User: The target is DNA-directed RNA polymerase III subunit RPC3-like isoform X1: MKRYLEMKQIEDLSVMLPKDAKEYTYKMLQENFITVQEIPRTPDHAPSRTFYLFHVDLVQLCRSLLDRCYKVMFNSICHREFINREHKRLLEKKQRVEAITATLQQSGADSTQIQEVEDMISPPEHAQLERVKQNTNKLEHSEIQLDETIFTLSMWLKAIGEK

The starting minibinder is: MSEEEKELILFLALLKAIPKAIAILIQIEIYNDGFFDDDDDFDDVDDLLDDFIELFDEDTQSFLRILTAFLRDEIKEEIKKQRRRNRR

Computed backbone of the complex, before any changes:
């Protein structure tokens, strides 16, 4: 289905200042995202431009961006899993130390006993754990942003009847 | 409200979201290169945008160059927002 609107309709429906709506529409026309189709009035009218236009092929853009988002999401998840796998023994060691510490705290151990257990992880190992945490936190943050972006693009495609 | 009016409203809402989507993809794909990167020294957002466009096929590249020319300032602002968020 072709969708076309007059400039007045674009201004009214966009809820933009008329100047801004015109500028954006003309930029889209100038950059070939939309086209002008002149609809002649009756033959006895002076030539006038009333216009419009074809729909913009934002479906193609939206699908391309969505495909890229899925690829990047997959790569991010795989990368986060790879990092966790590369440091599996260290992460398991930290989990064991945390479990022992929690048990000692619950049994009323003093801070000296708790510190001795926490010192089982060496300073180089602490540095590596922090680096792994920073890496995986950045990947998880990106995955959340991608998920929101995927949702927005997918909703738009569904709303216009595309898959 | 008619179906054409709903489509226009969705179209304009998506155009507000496109610069943000592009900025997020640039931050993840180009700036981080799929790996953790703690050095954020890129100063030229136009180079980042060019690198992003090169990821797509040729027909999509032509379309993106036209669209991003229109939205250039909005995309630059969203990239700056993403870089600030990632430094934390």
């Amino acid at each position: 289905m072709k969708r076309y609107l007059e400039m007045k309709q674009i201004e009214d429906l966009s809820v933009m200042l008329p100047k801004d709506a015109k500028e954006y529409t003309y930029k889209m026309l100038q950059e070939n995202f939309i086209t002008v189709q002149e609809i002649p009035r009756t033959p006895d009218h002076a030539p006038s431009r009333t216009f419009y236009l074809f729909h913009v092929d934002l479906v193609q853009l939206c699908r391309s961006l969505l495909d890229r988002c899925y690829k990047v999401m997959f790569n991010s998840i795989c990368h986060r899993e790879f990092i966790n796998r590369e440091h599996k023994r260290l992460l398991e060691k930290k989990q064991r130390v945390e479990a022992i510490t929690a048990t000692l705290q619950q049994s009323g151990a003093d801070s000296t006993q708790i510190q001795e257990v926490e010192d089982m992880i060496s300073p180089p190992e602490h540095a590596q754990l922090e680096r792994v945490k920073q890496n995986t936190n950045k990947l998880e943050h990106s995955e959340i942003q991608l998920d929101e972006t995927i949702f927005t693009l997918s909703m738009w495609l569904k709303a216009i009847g595309e898959k | 409200m008619s179906e054409e009016e709903k489509e226009l409203i969705l179209f304009l809402a998506l155009l507000k979201a496109i610069p943000k989507a592009i900025a997020i993809l640039i931050q993840i794909e180009i700036y981080n290169d799929g790996f953790f990167d703690d050095d954020d020294d890129f100063d030229d957002v136009d180079d980042l945008l060019d690198d992003f466009i090169e990821l797509f096929d040729e027909d999509t590249q032509s379309f993106l160059r036209i669209l991003t020319a229109f939205l250039r300032d909005e995309i630059k602002e969203e990239i700056k927002k993403q870089r600030r968020r990632n430094r934390r």

Where do they meet?

Advisor: The site is mostly helical. Binder helix 1 runs past target Leu13, Trp156 and Val72, helix 2 reaches target Arg68, and helix 3 lies against target Tyr24 and Phe33. All structures here are computed models, and every binding outcome is a prediction drawn from them.

User: What do the binder swaps I26L and E29D do?

Advisor: Predicted binding is about unchanged, so the start remains the baseline. In helix 1, the shorter Asp29 keeps the salt bridge to target Arg68 but loses Val72, while position 26 has no steady contact either way. New contacts from binder Tyr31 and Asn32 bring no net gain.

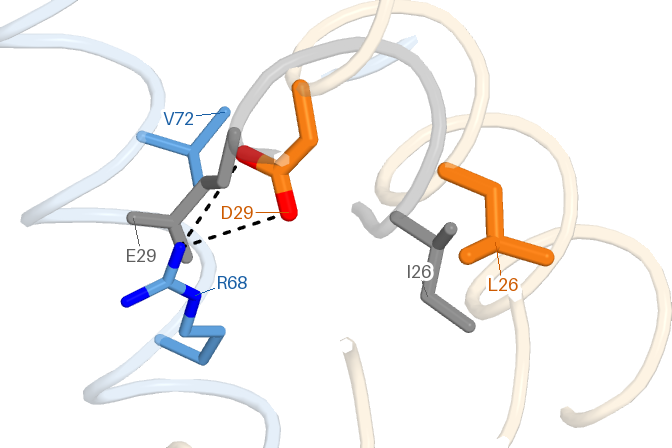
E29D and I26L with target Arg68 and Val72; old side chains are gray, new ones orange and target residues blue. In every panel, a dashed line is a polar contact in that particular model; only those that persist from model to model count as bonds in the text.

User: And L10I with D37L?

Advisor: This mutant comes out level and is set aside. In helix 1, Ile10 still rests on target Trp156 and adds Ile160, but lacks Leu10's backbone hydrogen bond to Trp156. Binder loop position 37 stays unengaged.

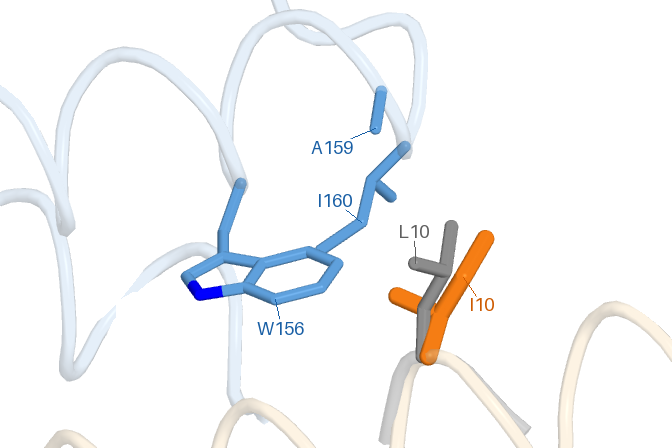
L10I with target Trp156, Ala159 and Ile160.

User: What about S62E and R85E?

Advisor: Predicted binding is far stronger, and both helix 3 swaps enter the baseline. The contacts don't explain why: position 62 has no steady partner, and Glu85 only grazes target Gln145, where Arg85 also brushed His141. Some contacts rearrange early in binder helix 1.

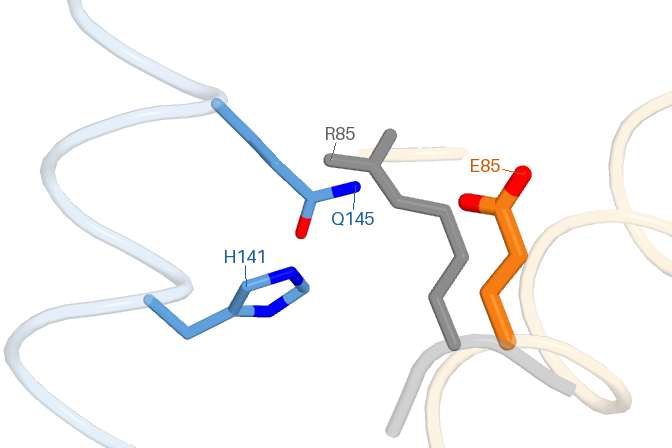
R85E with target His141 and Gln145.

User: How do L25F and A69Y fare?

Advisor: They fall far behind in the prediction, with no reliable placement. Leu25 in helix 1 sits against target Arg68, Cys69 and Val72, where a ring may be too bulky. Tyr69 could also interfere, replacing a helix 3 alanine that just reaches target Glu31.

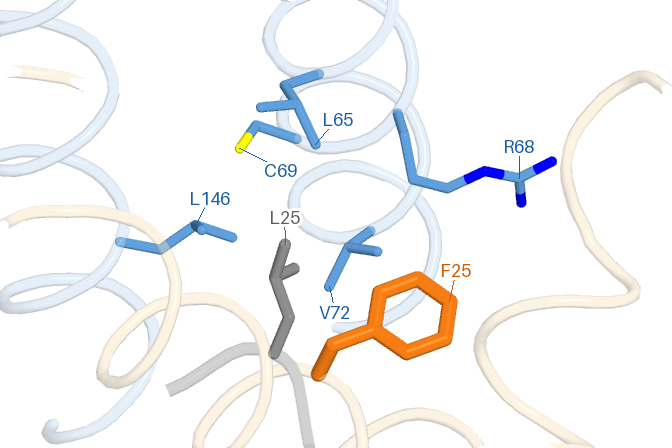
L25F with target Leu65, Arg68, Cys69, Val72 and Leu146.

User: And L25V with E4Q?

Advisor: The calculation strongly disfavors this helix 1 pair. Val25 keeps target Arg68 and Val72 but loses Cys69. Gln4 gains a hydrogen bond to target Tyr4's backbone and touches Leu5, whereas Glu4 only skimmed Gln9. Leucine may be the best fit of the three sizes at 25, though neither mutant isolates it.

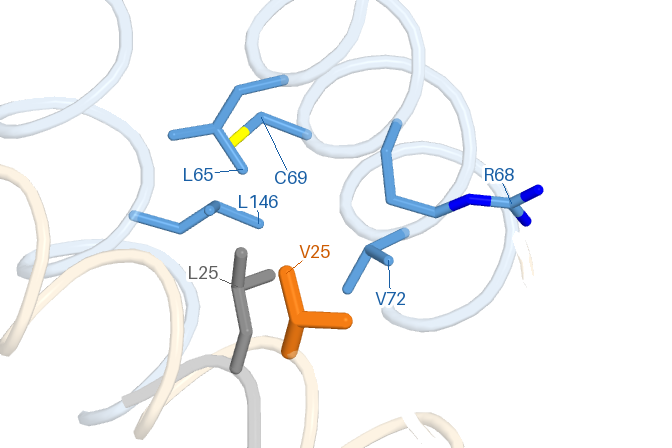
L25V with target Leu65, Arg68, Cys69, Val72 and Leu146.

User: What happens with F56L and E74I?

Advisor: The mutant is a far poorer predicted binder, and its pose is uncertain. It gives up the binder loop's Phe56 ring against target Ser64, Leu65 and Arg68, plus helix 3's salt bridge from Glu74 to target Lys27. Either loss could matter.

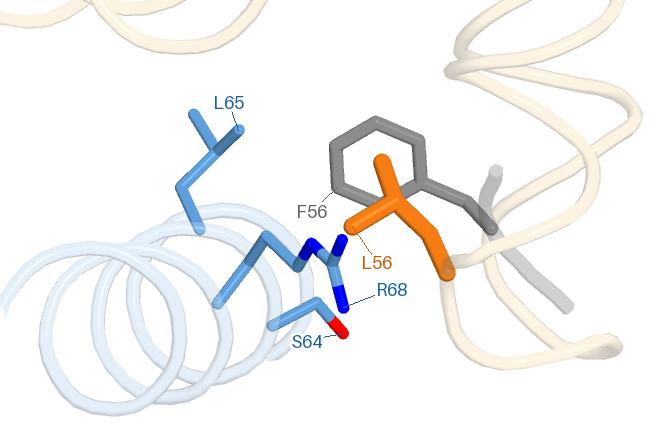
F56L with target Ser64, Leu65 and Arg68.

User: How about K16R, D38E, L64K and L67Q?

Advisor: Predicted binding is much weaker, without a dependable pose. In helix 3, Leu64 and Leu67 cover target Leu61, and Leu67 also meets Phe33, so polar replacements plausibly suit this greasy patch poorly. Binder Lys16 in helix 1 and loop residue Asp38 have little contact to lose.

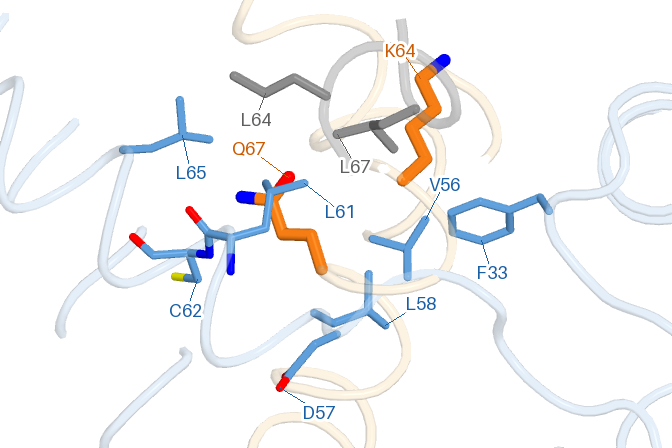
L67Q and L64K with target residues including Phe33, Val56 and Leu61.

User: What do E4A and L55F give?

Advisor: They come out ahead in the prediction and join the baseline. Ala4 nestles against target Arg3 and Leu5, replacing Glu4's faint touch on Gln9, and binder Glu7 regains its salt bridge to target Arg3. In helix 2, Phe55 lies on target Arg68 as leucine did, perhaps offering it a broader face. Neither swap can be credited alone.

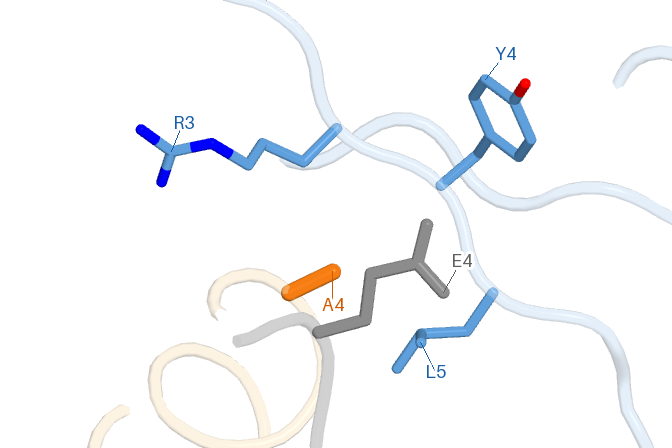
E4A with target Arg3, Tyr4 and Leu5.

User: And E29Y, I66R, L67Y and F70Q?

Advisor: This set is heavily disfavored by the calculation, leaving no trustworthy pose. Binder Glu29's salt bridge to target Arg68 becomes impossible. Helix 3 also turns more polar where Ile66 and Leu67 meet target Phe33 and where Phe70 spans target Tyr24, Lys27, Met28 and Glu31, which may spoil the packing.

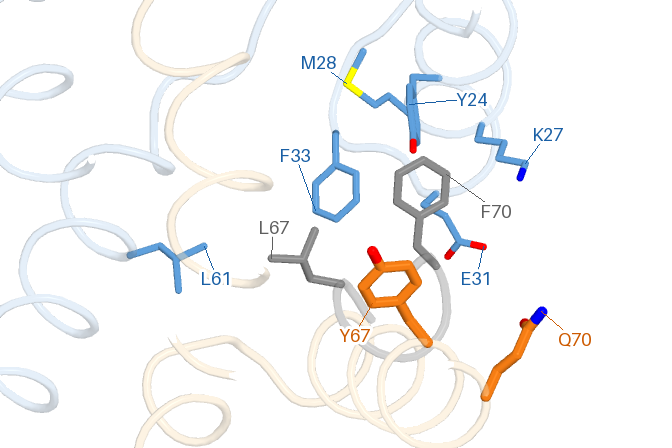
F70Q and L67Y with target Tyr24, Lys27, Met28, Glu31, Phe33 and Leu61.

User: What about Y31E with F55N?

Advisor: It is a poorer predicted binder. Tyr31 in helix 1 contacts target Lys138, Leu139 and Ser142, with a backbone hydrogen bond to His79. Glutamate keeps Lys138 and hydrogen-bonds to Ser142 but drops the others. Asn55 still meets target Arg68, while binder Lys20 loses its salt bridge to target Glu148. Reduced aromatic surface may contribute.

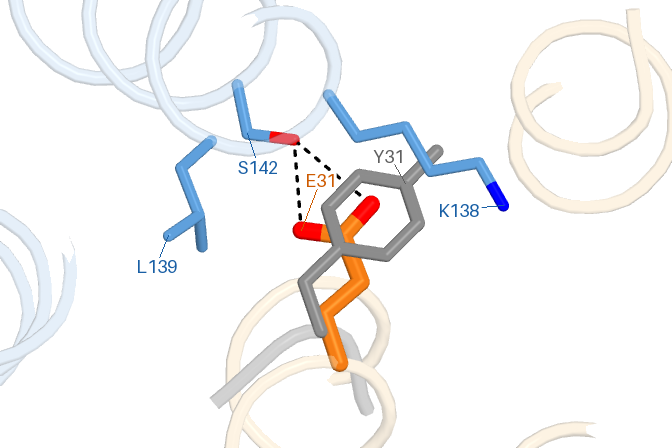
Y31E with target Lys138, Leu139 and Ser142.

User: How do E7R and K20N do?

Advisor: They land far behind in the prediction, with no settled pose. Both remove helix 1 salt bridges, Glu7 to target Arg3 and Lys20 to target Glu148. The new Arg7 may also repel that arginine.

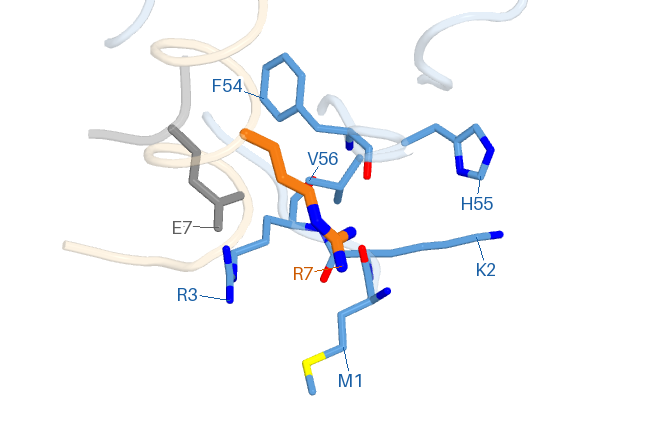
E7R with target residues including Arg3, Phe54 and Val56.

User: And E3R, A4F, K16R and F70I?

Advisor: The calculation finds little difference, so the baseline stands. Ile70 trades target Tyr24 for Phe33, and Phe4 keeps target Arg3 but loses Leu5. Binder position 3 loses a faint contact, while Arg16 newly grazes target Ser14 through Met16.

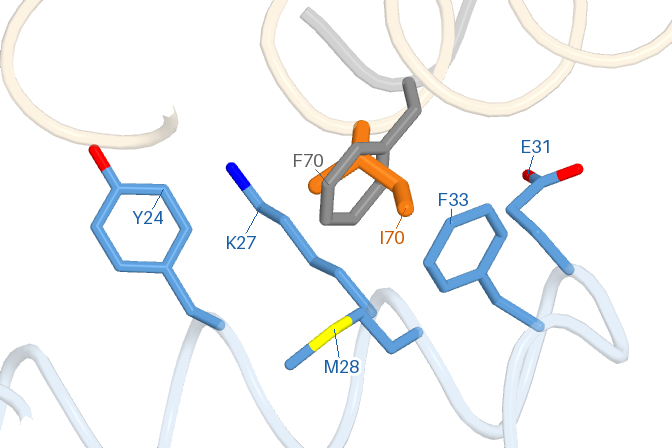
F70I with target Tyr24, Lys27, Met28, Glu31 and Phe33.

User: What comes of E3L, A4S, I28A and N32L?

Advisor: Predicted binding is stronger, and all four helix 1 swaps carry forward. Leu32 keeps asparagine's contacts with target Asn75 and Ser76 and adds His79. Ala28 only brushes target Val72, Ser142 and Leu146, which isoleucine pressed against, and Leu3 and Ser4 have no steady partners. Leu32's nonpolar surface may help, but with several contacts lost, the explanation is incomplete.

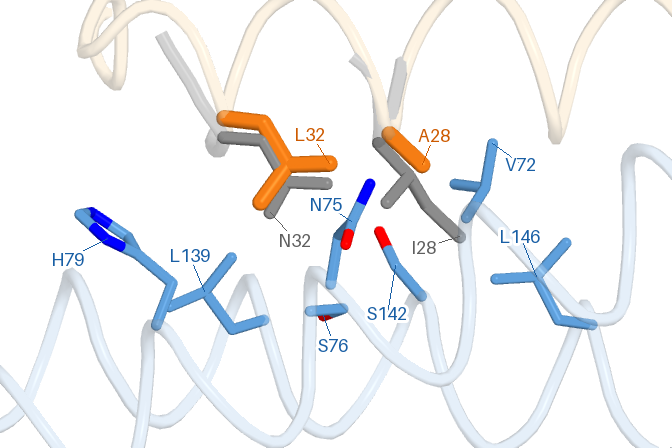
N32L and I28A with target residues including Val72, Asn75, Ser76, His79 and Leu146.

User: How about L8Y and F63E?

Advisor: They roughly tie with the baseline in the prediction and are not kept. The pose shifts: helix 1's position 8 leaves target Leu5 and Leu13 for Met28, Ile34, Tyr52 and Phe54, hydrogen-bonding to Thr25. In helix 3, Glu63 keeps target Val56, adds Leu61 and hydrogen-bonds to Asp57's backbone. Losses elsewhere, including binder Glu7's salt bridge, may offset these gains.

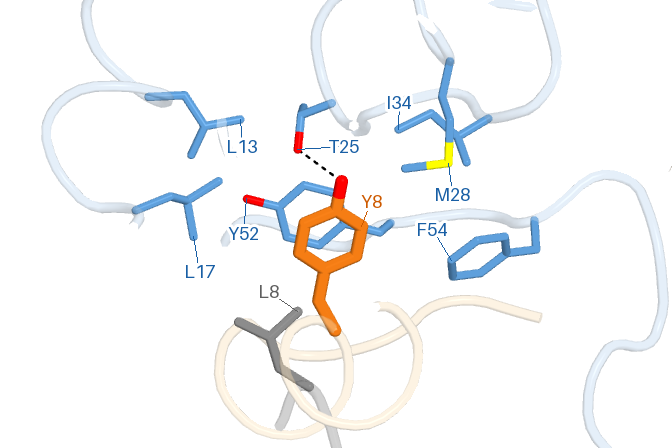
L8Y with target residues including Leu13, Thr25, Tyr52 and Phe54.

User: And L15T, K20F, F36H and D37H?

Advisor: Predicted binding is far weaker, and the placement is unreliable. Phe20 cannot form lysine's salt bridge to target Glu148. In the binder loop, histidine may poorly replace Phe36 against target Asn135, Lys138 and Leu139. Binder Leu15 and Asp37 have little contact in the baseline, though their swaps could still matter.

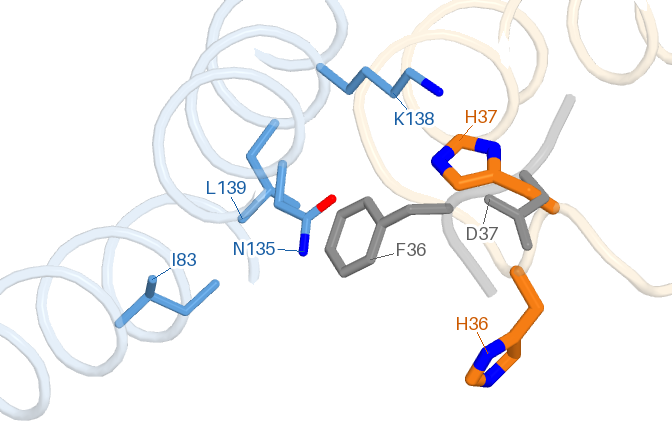
F36H and D37H with target Ile83, Asn135, Lys138 and Leu139.

User: Which design is best overall?

Advisor: The one carrying E3L, E4S, I28A, N32L, L55F, S62E and R85E, a far better predicted binder than the start, with a confidently modeled interface: MSLSEKELILFLALLKAIPKAIAILIQAEIYLDGFFDDDDDFDDVDDLLDDFIEFFDEDTQEFLRILTAFLRDEIKEEIKKQRRENRR

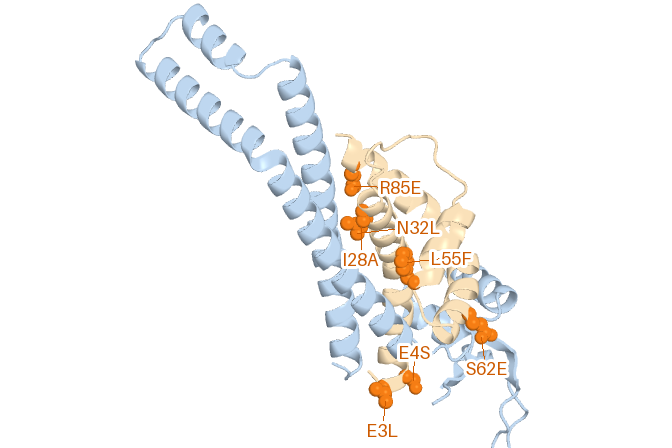
The final complex, with the target pale blue, the binder pale orange and side chains that differ from the start as orange spheres.

User: What does this target want from a binder?

Advisor: The predictions favor nonpolar packing flanked by matched charges, although grouped swaps make each position's role an inference. Binder Leu10, Phe11 and Leu14 cover the patch around target Leu58 and Trp156. The favored binder has leucine at 25 and 32, phenylalanine at 36, 55 and 56, and hydrophobic side chains at 64, 66, 67 and 70. Its Glu7, Lys20 and an acid at 29 pair with target Arg3, Glu148 and Arg68, respectively. Binder Glu62 and Glu85 are favored together, for unclear reasons.

The predictions argue against resizing binder Leu25, making the helix 3 patch at 64 to 70 polar, or removing those paired charges. Extra contacts alone do not ensure stronger predicted binding.